Fitting a helical minibinder to a bacterial HEPN domain

The site on this bacterial HEPN domain-containing protein poses a problem of mixed chemistry. Its largely helical surface sets aromatic rings and leucines among acidic and basic side chains, so a binder must cover nonpolar patches while accommodating the charges beside them. The starting design, a 65-residue minibinder, met this surface with its first and third helices.

Target sequence: MNKEFEECLEKRKITKFDRATRLVSKEIGLAQSDLESAKGSSKDGNHKWSIIQAYYSMFHSARALIYSKGYRERSHYCLIVAMRALFVSEGLLSPMLVEALQLGKTLRENADYYGEFSEAAAIQMLEDAEEFLKTAKRLTKQESRIPKTE

Starting binder: MSEEEREEYERDRKLMAEWLRMRMKFDGFSEEQIEAILDAFEKADLSPDEMIDKYYAIREEYMEQ

Predicted structure:
Amino acid sequence: MNKEFEECLEKRKITKFDRATRLVSKEIGLAQSDLESAKGSSKDGNHKWSIIQAYYSMFHSARALIYSKGYRERSHYCLIVAMRALFVSEGLLSPMLVEALQLGKTLRENADYYGEFSEAAAIQMLEDAEEFLKTAKRLTKQESRIPKTE
Amino acid sequence: MSEEEREEYERDRKLMAEWLRMRMKFDGFSEEQIEAILDAFEKADLSPDEMIDKYYAIREEYMEQ
């Protein structure tokens, strides 16, 4: 059942995007770069920044996935809807990774809750971001390496 | 705002600016473009959250052509 996906298409919050497939490797590269930044922040004990950067790594992993299908999202909600409709429903992406992406967005938007940036949360978000990126690379047939400039 | 809160805020502003510099290099912005964007953010006294929101708006426009 893809009612929510159809609504995103009707509202133009998900659109066909002819250039999307050419941008997949750039999005994967940015996701990898953000994951490396998150790991650096974690080593420095900066759990807030580790969580923020891991969220953006997952965001760009998800973007790579929707781009690989020739679509572009225009909202975070519709990005989540696309992950469920195109990947989770097909058994290609763990629903727990989609929940991690949503949690990361919530934490990023709720600045008044900075005390919720625990070491345990940062470690979990890093693990989820790494698994999300690994899945995105596999489904888009991208190699695991340092992102290129350009 | 306490002194500690102000110092944390200023550290976060600096960390955000440096992280966005690295991302803009990866995105393909020229050094001239990066400096102009970051200077505009500083002159507008943007918070860390405002900086990243504006960066994504700029990036989306850059990618749409």

All structures and binding outcomes described here came from computational prediction, and none was measured. Each candidate was made from, and compared with, the best design up to that point, called the working design.

1. L15V/E64W raised computed binding. In the binder's third helix, Glu64 had formed salt bridges with target Arg72 and Arg74 and a backbone hydrogen bond to Arg19. Tryptophan gave these up and lay against target Phe17, Ala20, Leu23, Tyr67 and Arg72. In the first helix, Val15 touched target Trp49 as leucine had. The added nonpolar contact may have helped, though the mutations were not tested separately. Both entered the working design.

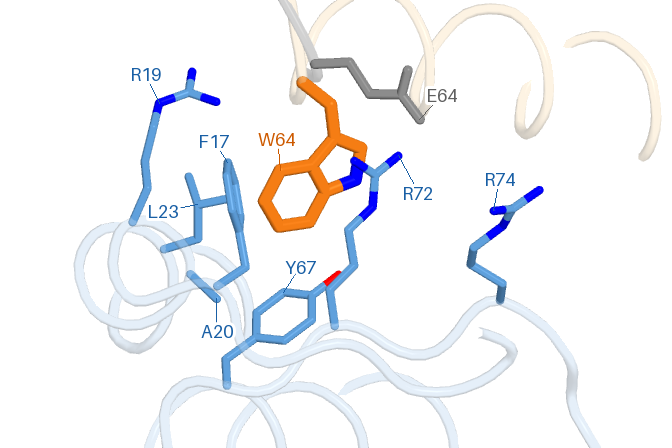
E64W beside target Phe17, Arg19, Ala20, Leu23, Tyr67, Arg72 and Arg74, with the old side chain gray, the new one orange and target residues blue. In every panel, a dashed line is a polar contact in that particular model; only those that persist from model to model count as bonds in the text.

2. M16R/R59L was predicted to be very harmful. Binder Met16 had rested on target Trp49, and binder Arg59 had paired with target Glu27. The model could not place this candidate reliably, so its new contacts were unknown. Either adding charge at a nonpolar contact or removing a salt bridge could have been responsible.

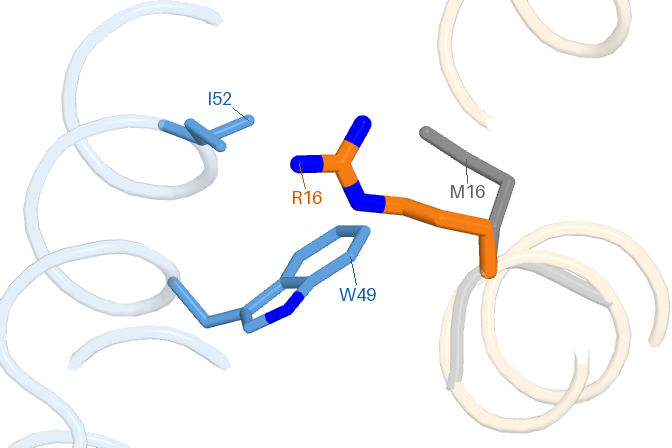
M16R near target Trp49 and Ile52, with the variant overlaid on the earlier pose.

3. R23K/W64A scored above the working design. In the first helix, Lys23 kept arginine's salt bridge to target Asp34 and its contact with Leu30, but lost the hydrogen bond to His60. Ala64 surrendered the tryptophan's packing and recovered the backbone hydrogen bond to target Arg19, while binder Met63 regained contact with target Leu23. A large ring at position 64 was thus dispensable, although the contacts did not clearly explain the gain. Both mutations were carried forward.

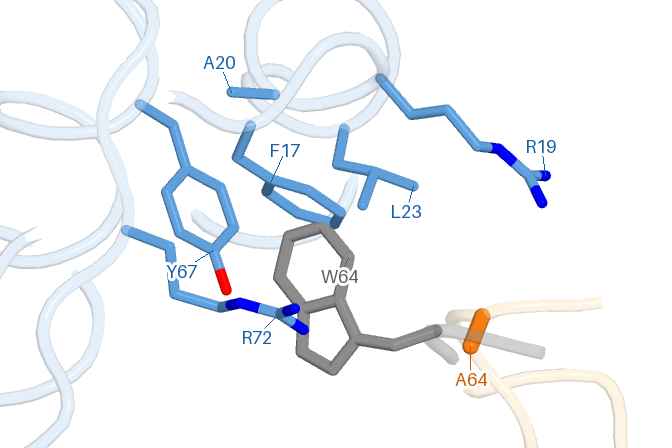
W64A with target Phe17, Arg19, Ala20, Leu23, Tyr67 and Arg72.

4. With K23Q/A64Q, computed binding fell steeply, and no dependable binding arrangement emerged. Neutral glutamine could not reproduce the salt bridge from binder Lys23 to target Asp34, a plausible cause. A contribution from replacing binder Ala64, whose backbone had bonded to target Arg19, could not be excluded.

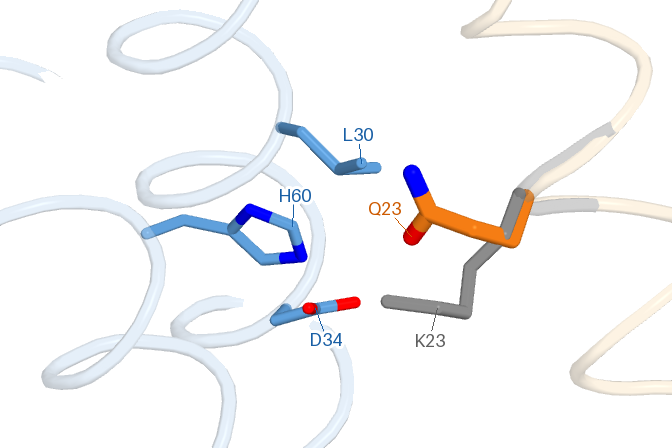
K23Q superimposed on the earlier pose, near target Leu30, Asp34 and His60.

5. E60D/M63I, both in the third helix, was computed to be favorable. The shorter Asp60 kept glutamate's salt bridge to target Arg63 but lost the one to Arg72. Methionine at position 63 had touched target Leu23 and Lys26, whereas isoleucine touched Leu23 and Tyr67. Binder Ala64 lost its backbone bond to target Arg19. A branched nonpolar side chain may have suited the leucine and tyrosine patch, but the credit belonged to the pair, which joined the working design.

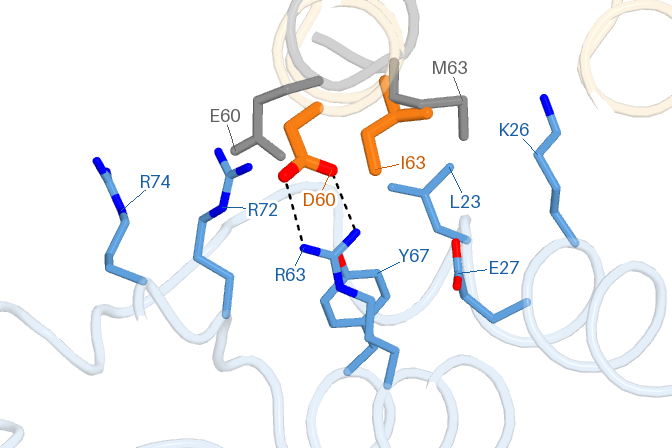
M63I and E60D among target Leu23, Lys26, Glu27, Arg63, Tyr67, Arg72 and Arg74.

6. W19E/Q65Y made the binder far less likely to bind, by the model. Binder Trp19, in the first helix, had nestled against target Trp49, Ile52, Gln53 and Tyr56 and hydrogen-bonded to Asp34. Terminal Gln65 had made a backbone hydrogen bond to target Arg19. The candidate's placement was uncertain, but exchanging a broad ring for a negative charge near an aspartate was the likelier problem.

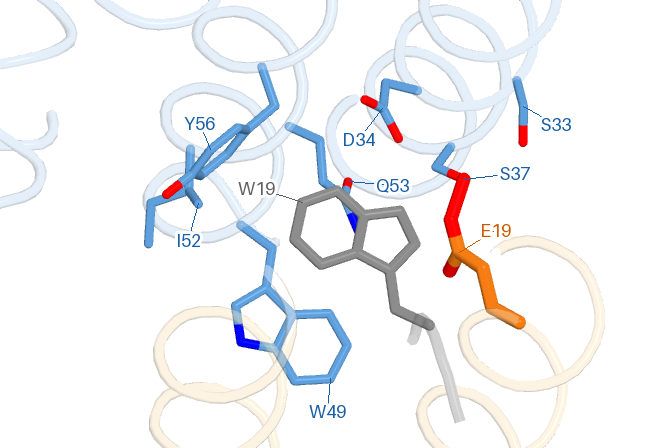
W19E with target Ser33, Asp34, Ser37, Trp49, Ile52, Gln53 and Tyr56.

7. K23Y/F26L scored below the working design. Binder Tyr23 lay against target Leu30, Asp34 and His60, but offered Asp34 a hydrogen bond in place of a salt bridge. One turn along the helix, Phe26 had covered target Lys26, Gly29 and Leu30, while leucine reached only Leu30. The tyrosine's extra contact apparently did not repay the lost charge and ring.

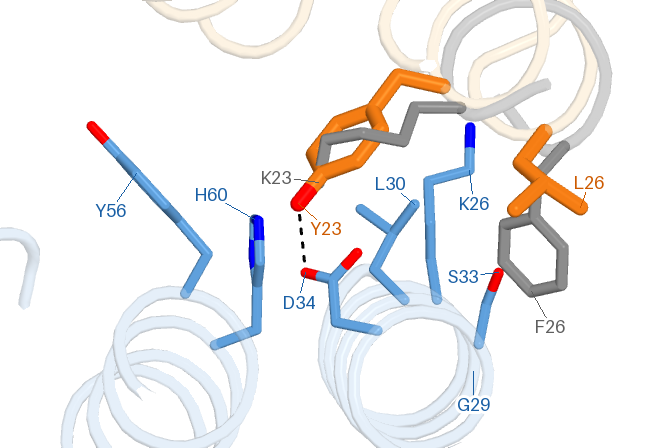
K23Y and F26L facing target Lys26, Gly29, Leu30, Ser33, Asp34, Tyr56 and His60.

8. D27Q/Y56Q sent computed binding sharply down and left the complex poorly defined. Binder Asp27 had made a backbone hydrogen bond with target Lys26. Binder Tyr56, in the third helix, had packed against the target's own Tyr56, Phe59 and His60, also hydrogen-bonding to the histidine. Glutamine can form hydrogen bonds, but probably could not replace a ring in that aromatic cluster.

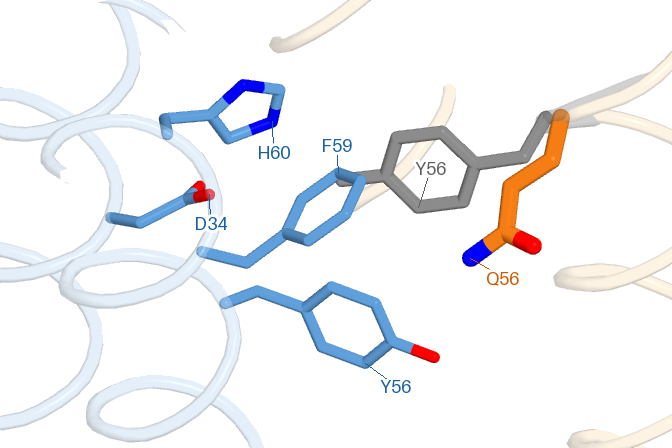
Y56Q overlaid on the earlier pose, beside target Asp34, Tyr56, Phe59 and His60.

9. W19T/Y56K was computed to be strongly unfavorable, with no trustworthy placement of the binder. Small threonine and flexible, charged lysine replaced the binder rings that had flanked target Tyr56 and reached Trp49 and Phe59. This presumably stripped much of the central packing, though the share of each mutation was unknown.

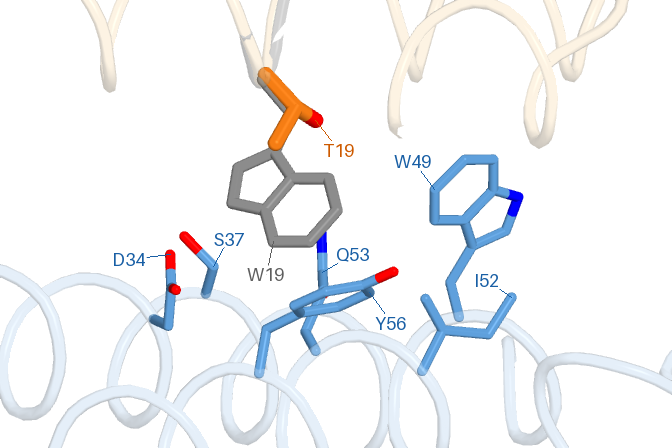
W19T set onto the earlier pose, with target Asp34, Ser37, Trp49, Ile52, Gln53 and Tyr56.

10. Y56W/I63L scored far below the working design. Binder Trp56 still met target Tyr56, Phe59 and His60 and also touched Arg63, but the hydrogen bond to His60 was gone. Binder Leu63 kept target Leu23 and gained a backbone bond to Arg19, while losing Tyr67. Both mutations preserved the general class of side chain, suggesting that exact shape or the tyrosine hydroxyl mattered.

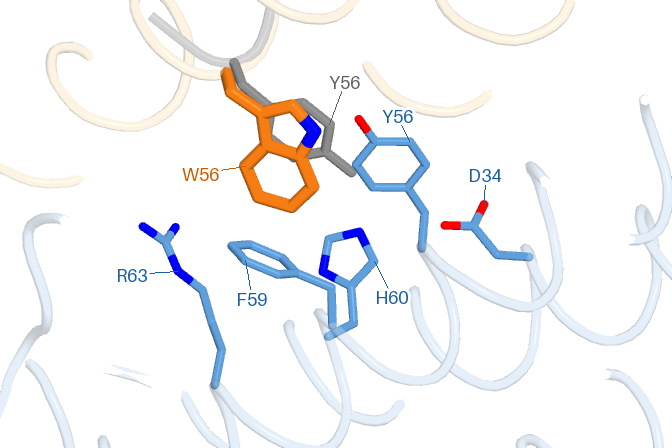
Y56W against target Asp34, Tyr56, Phe59, His60 and Arg63.

11. R59K/Q65I lowered computed binding. Like arginine, binder Lys59 paired with target Glu27 and sat near the similarly charged Arg63. Binder Ile65 retained the backbone bond to target Arg19. The visible loss lay elsewhere, as binder Ile63 no longer touched target Tyr67. A small shift of the third helix was possible, but the mutated residues' own contacts did not explain the decline.

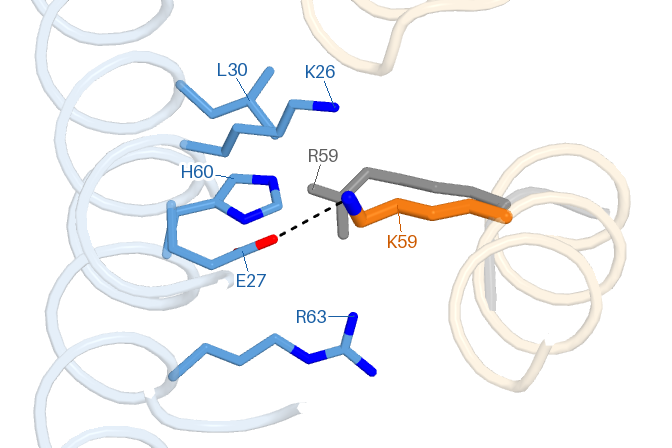
R59K with target Lys26, Glu27, Leu30, His60 and Arg63.

12. E8I/I52L was predicted to be harmless, scoring about level with the working design. Early in the first helix, Ile8 traded glutamate's salt bridge with target Lys48 for contact with Tyr114. In the third helix, Leu52 leaned on target Tyr56 as isoleucine had. The salt bridge seemed replaceable, perhaps because binder Asp12 also paired with target Lys48. Neither mutation was adopted.

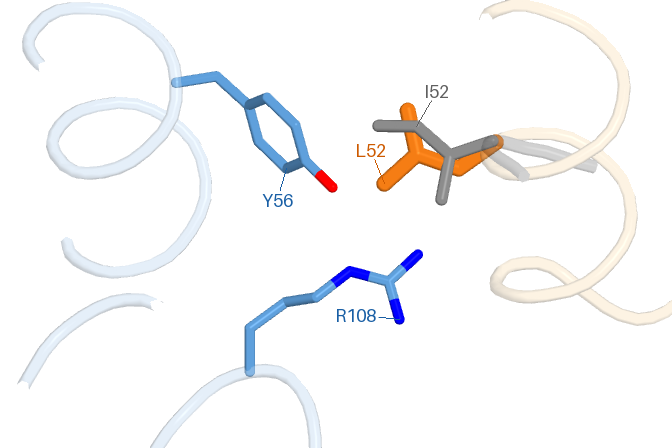
I52L next to target Tyr56 and Arg108.

13. By the model, W19L/D53K was much less likely to bind, and its position on the target was unresolved. Leucine kept binder position 19 nonpolar but lacked tryptophan's breadth and its hydrogen bond to target Asp34. Binder Asp53, in the third helix, had paired with target Arg108, which lysine would be expected to repel. Either change might have sufficed.

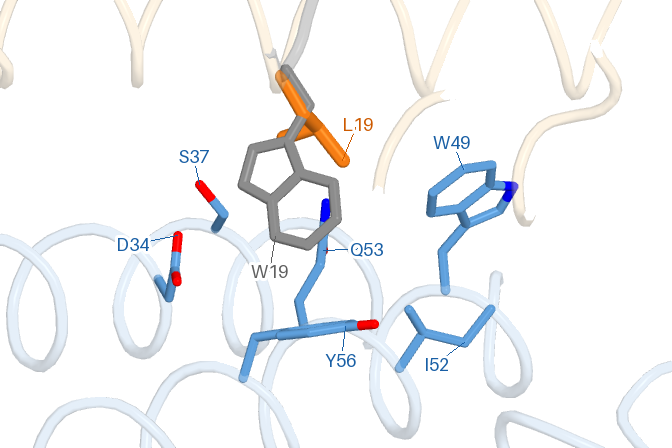
W19L superimposed on the earlier pose, among target Asp34, Ser37, Trp49, Ile52, Gln53 and Tyr56.

14. Computed binding dropped a long way with V15D/K23S, and the binder took a different pose. Binder Val15 had touched target Trp49, whereas aspartate found no consistent partner. Binder Ser23 only grazed target Tyr56, without lysine's contacts to Leu30 and Asp34. Losing a nonpolar contact and a salt bridge together may have left the first helix poorly anchored.

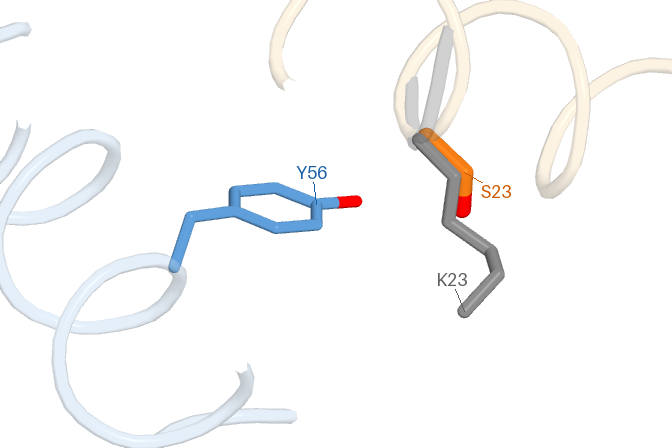
K23S near target Tyr56, with the previous binder laid onto the new pose.

15. M16Q/D53M proved highly unfavorable in the computation, which yielded no credible complex. Glutamine put a polar amide where binder Met16 had met target Trp49, and methionine removed the charge that binder Asp53 had offered target Arg108. Unlike candidate 13, this one introduced no repulsion at position 53, so simple loss of the salt bridge might have contributed to both results.

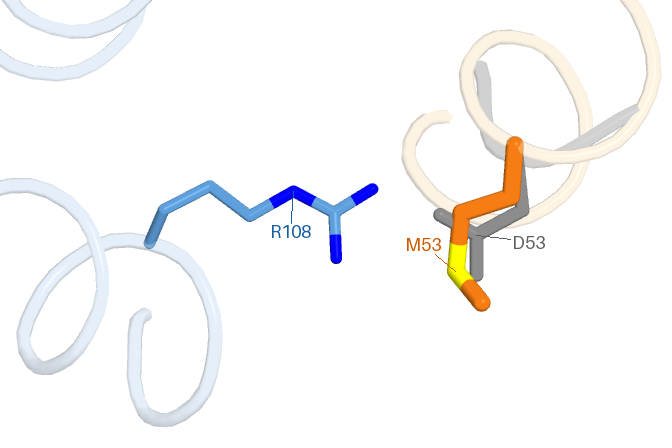
D53M beside target Arg108, with the variant overlaid on the earlier pose.

16. K23L/F26Y was predicted to do severe harm. Binder Leu23 merely brushed target Leu30 and Asp34, leaving no salt bridge. Binder Tyr26 kept phenylalanine's contacts with target Lys26, Gly29 and Leu30. The evident loss was therefore at position 23, consistent with every other neutral replacement there, although the added hydroxyl could also have carried a cost.

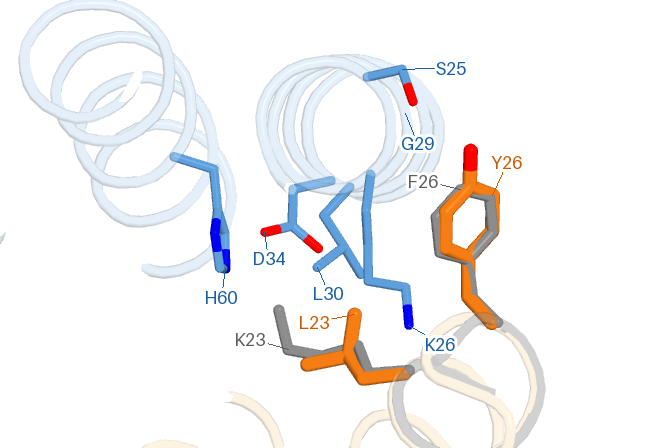
F26Y and K23L with target Ser25, Lys26, Gly29, Leu30, Asp34 and His60.

17. V15K/D27A left computed binding essentially unchanged. Binder Lys15 still touched target Trp49, plausibly through the hydrocarbon stretch that aspartate lacks. Binder Ala27 lost the backbone bond to target Lys26 and made only glancing contact with it and Leu30. Binder Phe26 took up a backbone bond to that lysine and shifted its packing from it to Ser33, while binder Lys23 lost target Leu30. These exchanges apparently balanced, and the working design was retained.

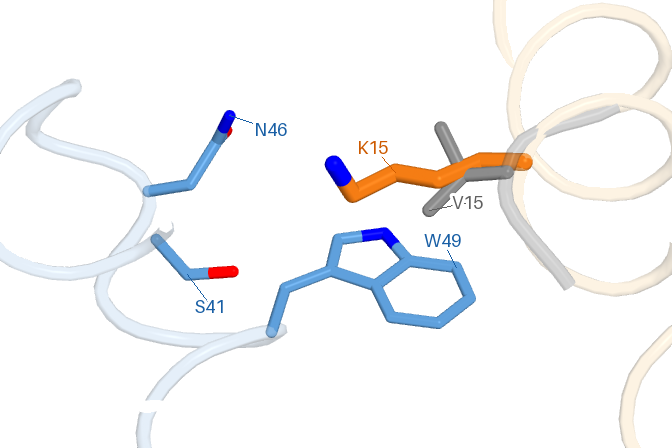
V15K near target Ser41, Asn46 and Trp49.

18. I52V/Y56R scored far beneath the working design. Binder Val52 preserved the contact with target Tyr56. Binder Arg56 reached target Tyr56 and Phe59, but lost both the packing and the hydrogen bond with His60 and brought positive charge close to Arg63. These changes were the likelier cause, and a new contact between binder Ala64 and target Phe17 did not compensate.

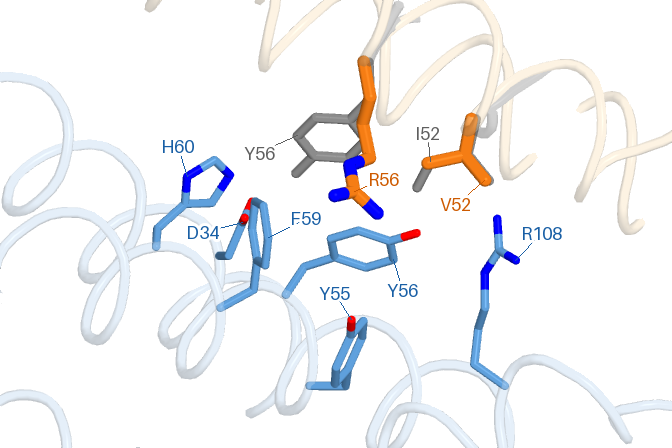
Y56R and I52V with target Asp34, Tyr55, Tyr56, Phe59, His60 and Arg108.

The best design overall was candidate 5, which differed from the start by L15V/R23K/E60D/M63I/E64A. It scored far above the starting design and had a confidently predicted interface.

Final binder: MSEEEREEYERDRKVMAEWLRMKMKFDGFSEEQIEAILDAFEKADLSPDEMIDKYYAIRDEYIAQ

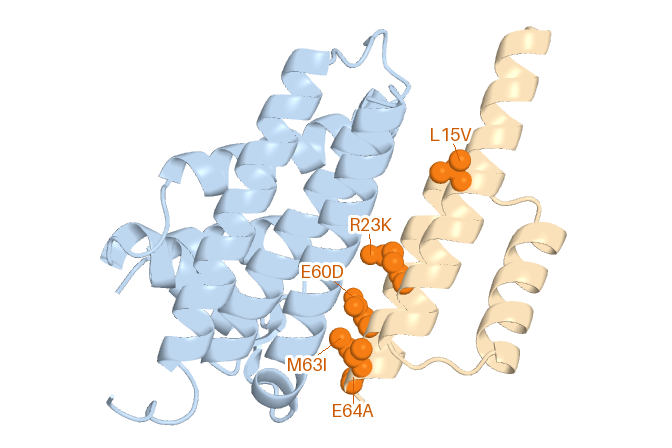
The final complex, with the target pale blue, the binder pale orange and side chains that differ from the start as orange spheres.

Because mutations always came in pairs, the preferences of single positions remained inferences. The predictions favored an aromatic core, with binder Trp19 spanning target Trp49, Ile52, Gln53 and Tyr56, and binder Tyr56 meeting target Tyr56, Phe59 and His60. Both rings also supplied hydrogen bonds, and every candidate that replaced either scored far lower. Around them, the model favored binder Met16 on target Trp49, binder Phe26 over target Gly29 and Leu30, and binder Ile63 against target Leu23 and Tyr67.

The predictions also favored matched charges: lysine or arginine at binder position 23 for target Asp34, arginine at 59 for Glu27, aspartate at 53 for Arg108, and an acid at 60 for Arg63. Binder positions 8, 15, 27, 52 and 64 accepted some variation, with alanine sufficient at 64. The changes to avoid, by the model, were replacing either central ring, neutralizing position 23, removing the acid at 53, and putting polar side chains at 16 or aspartate at 15.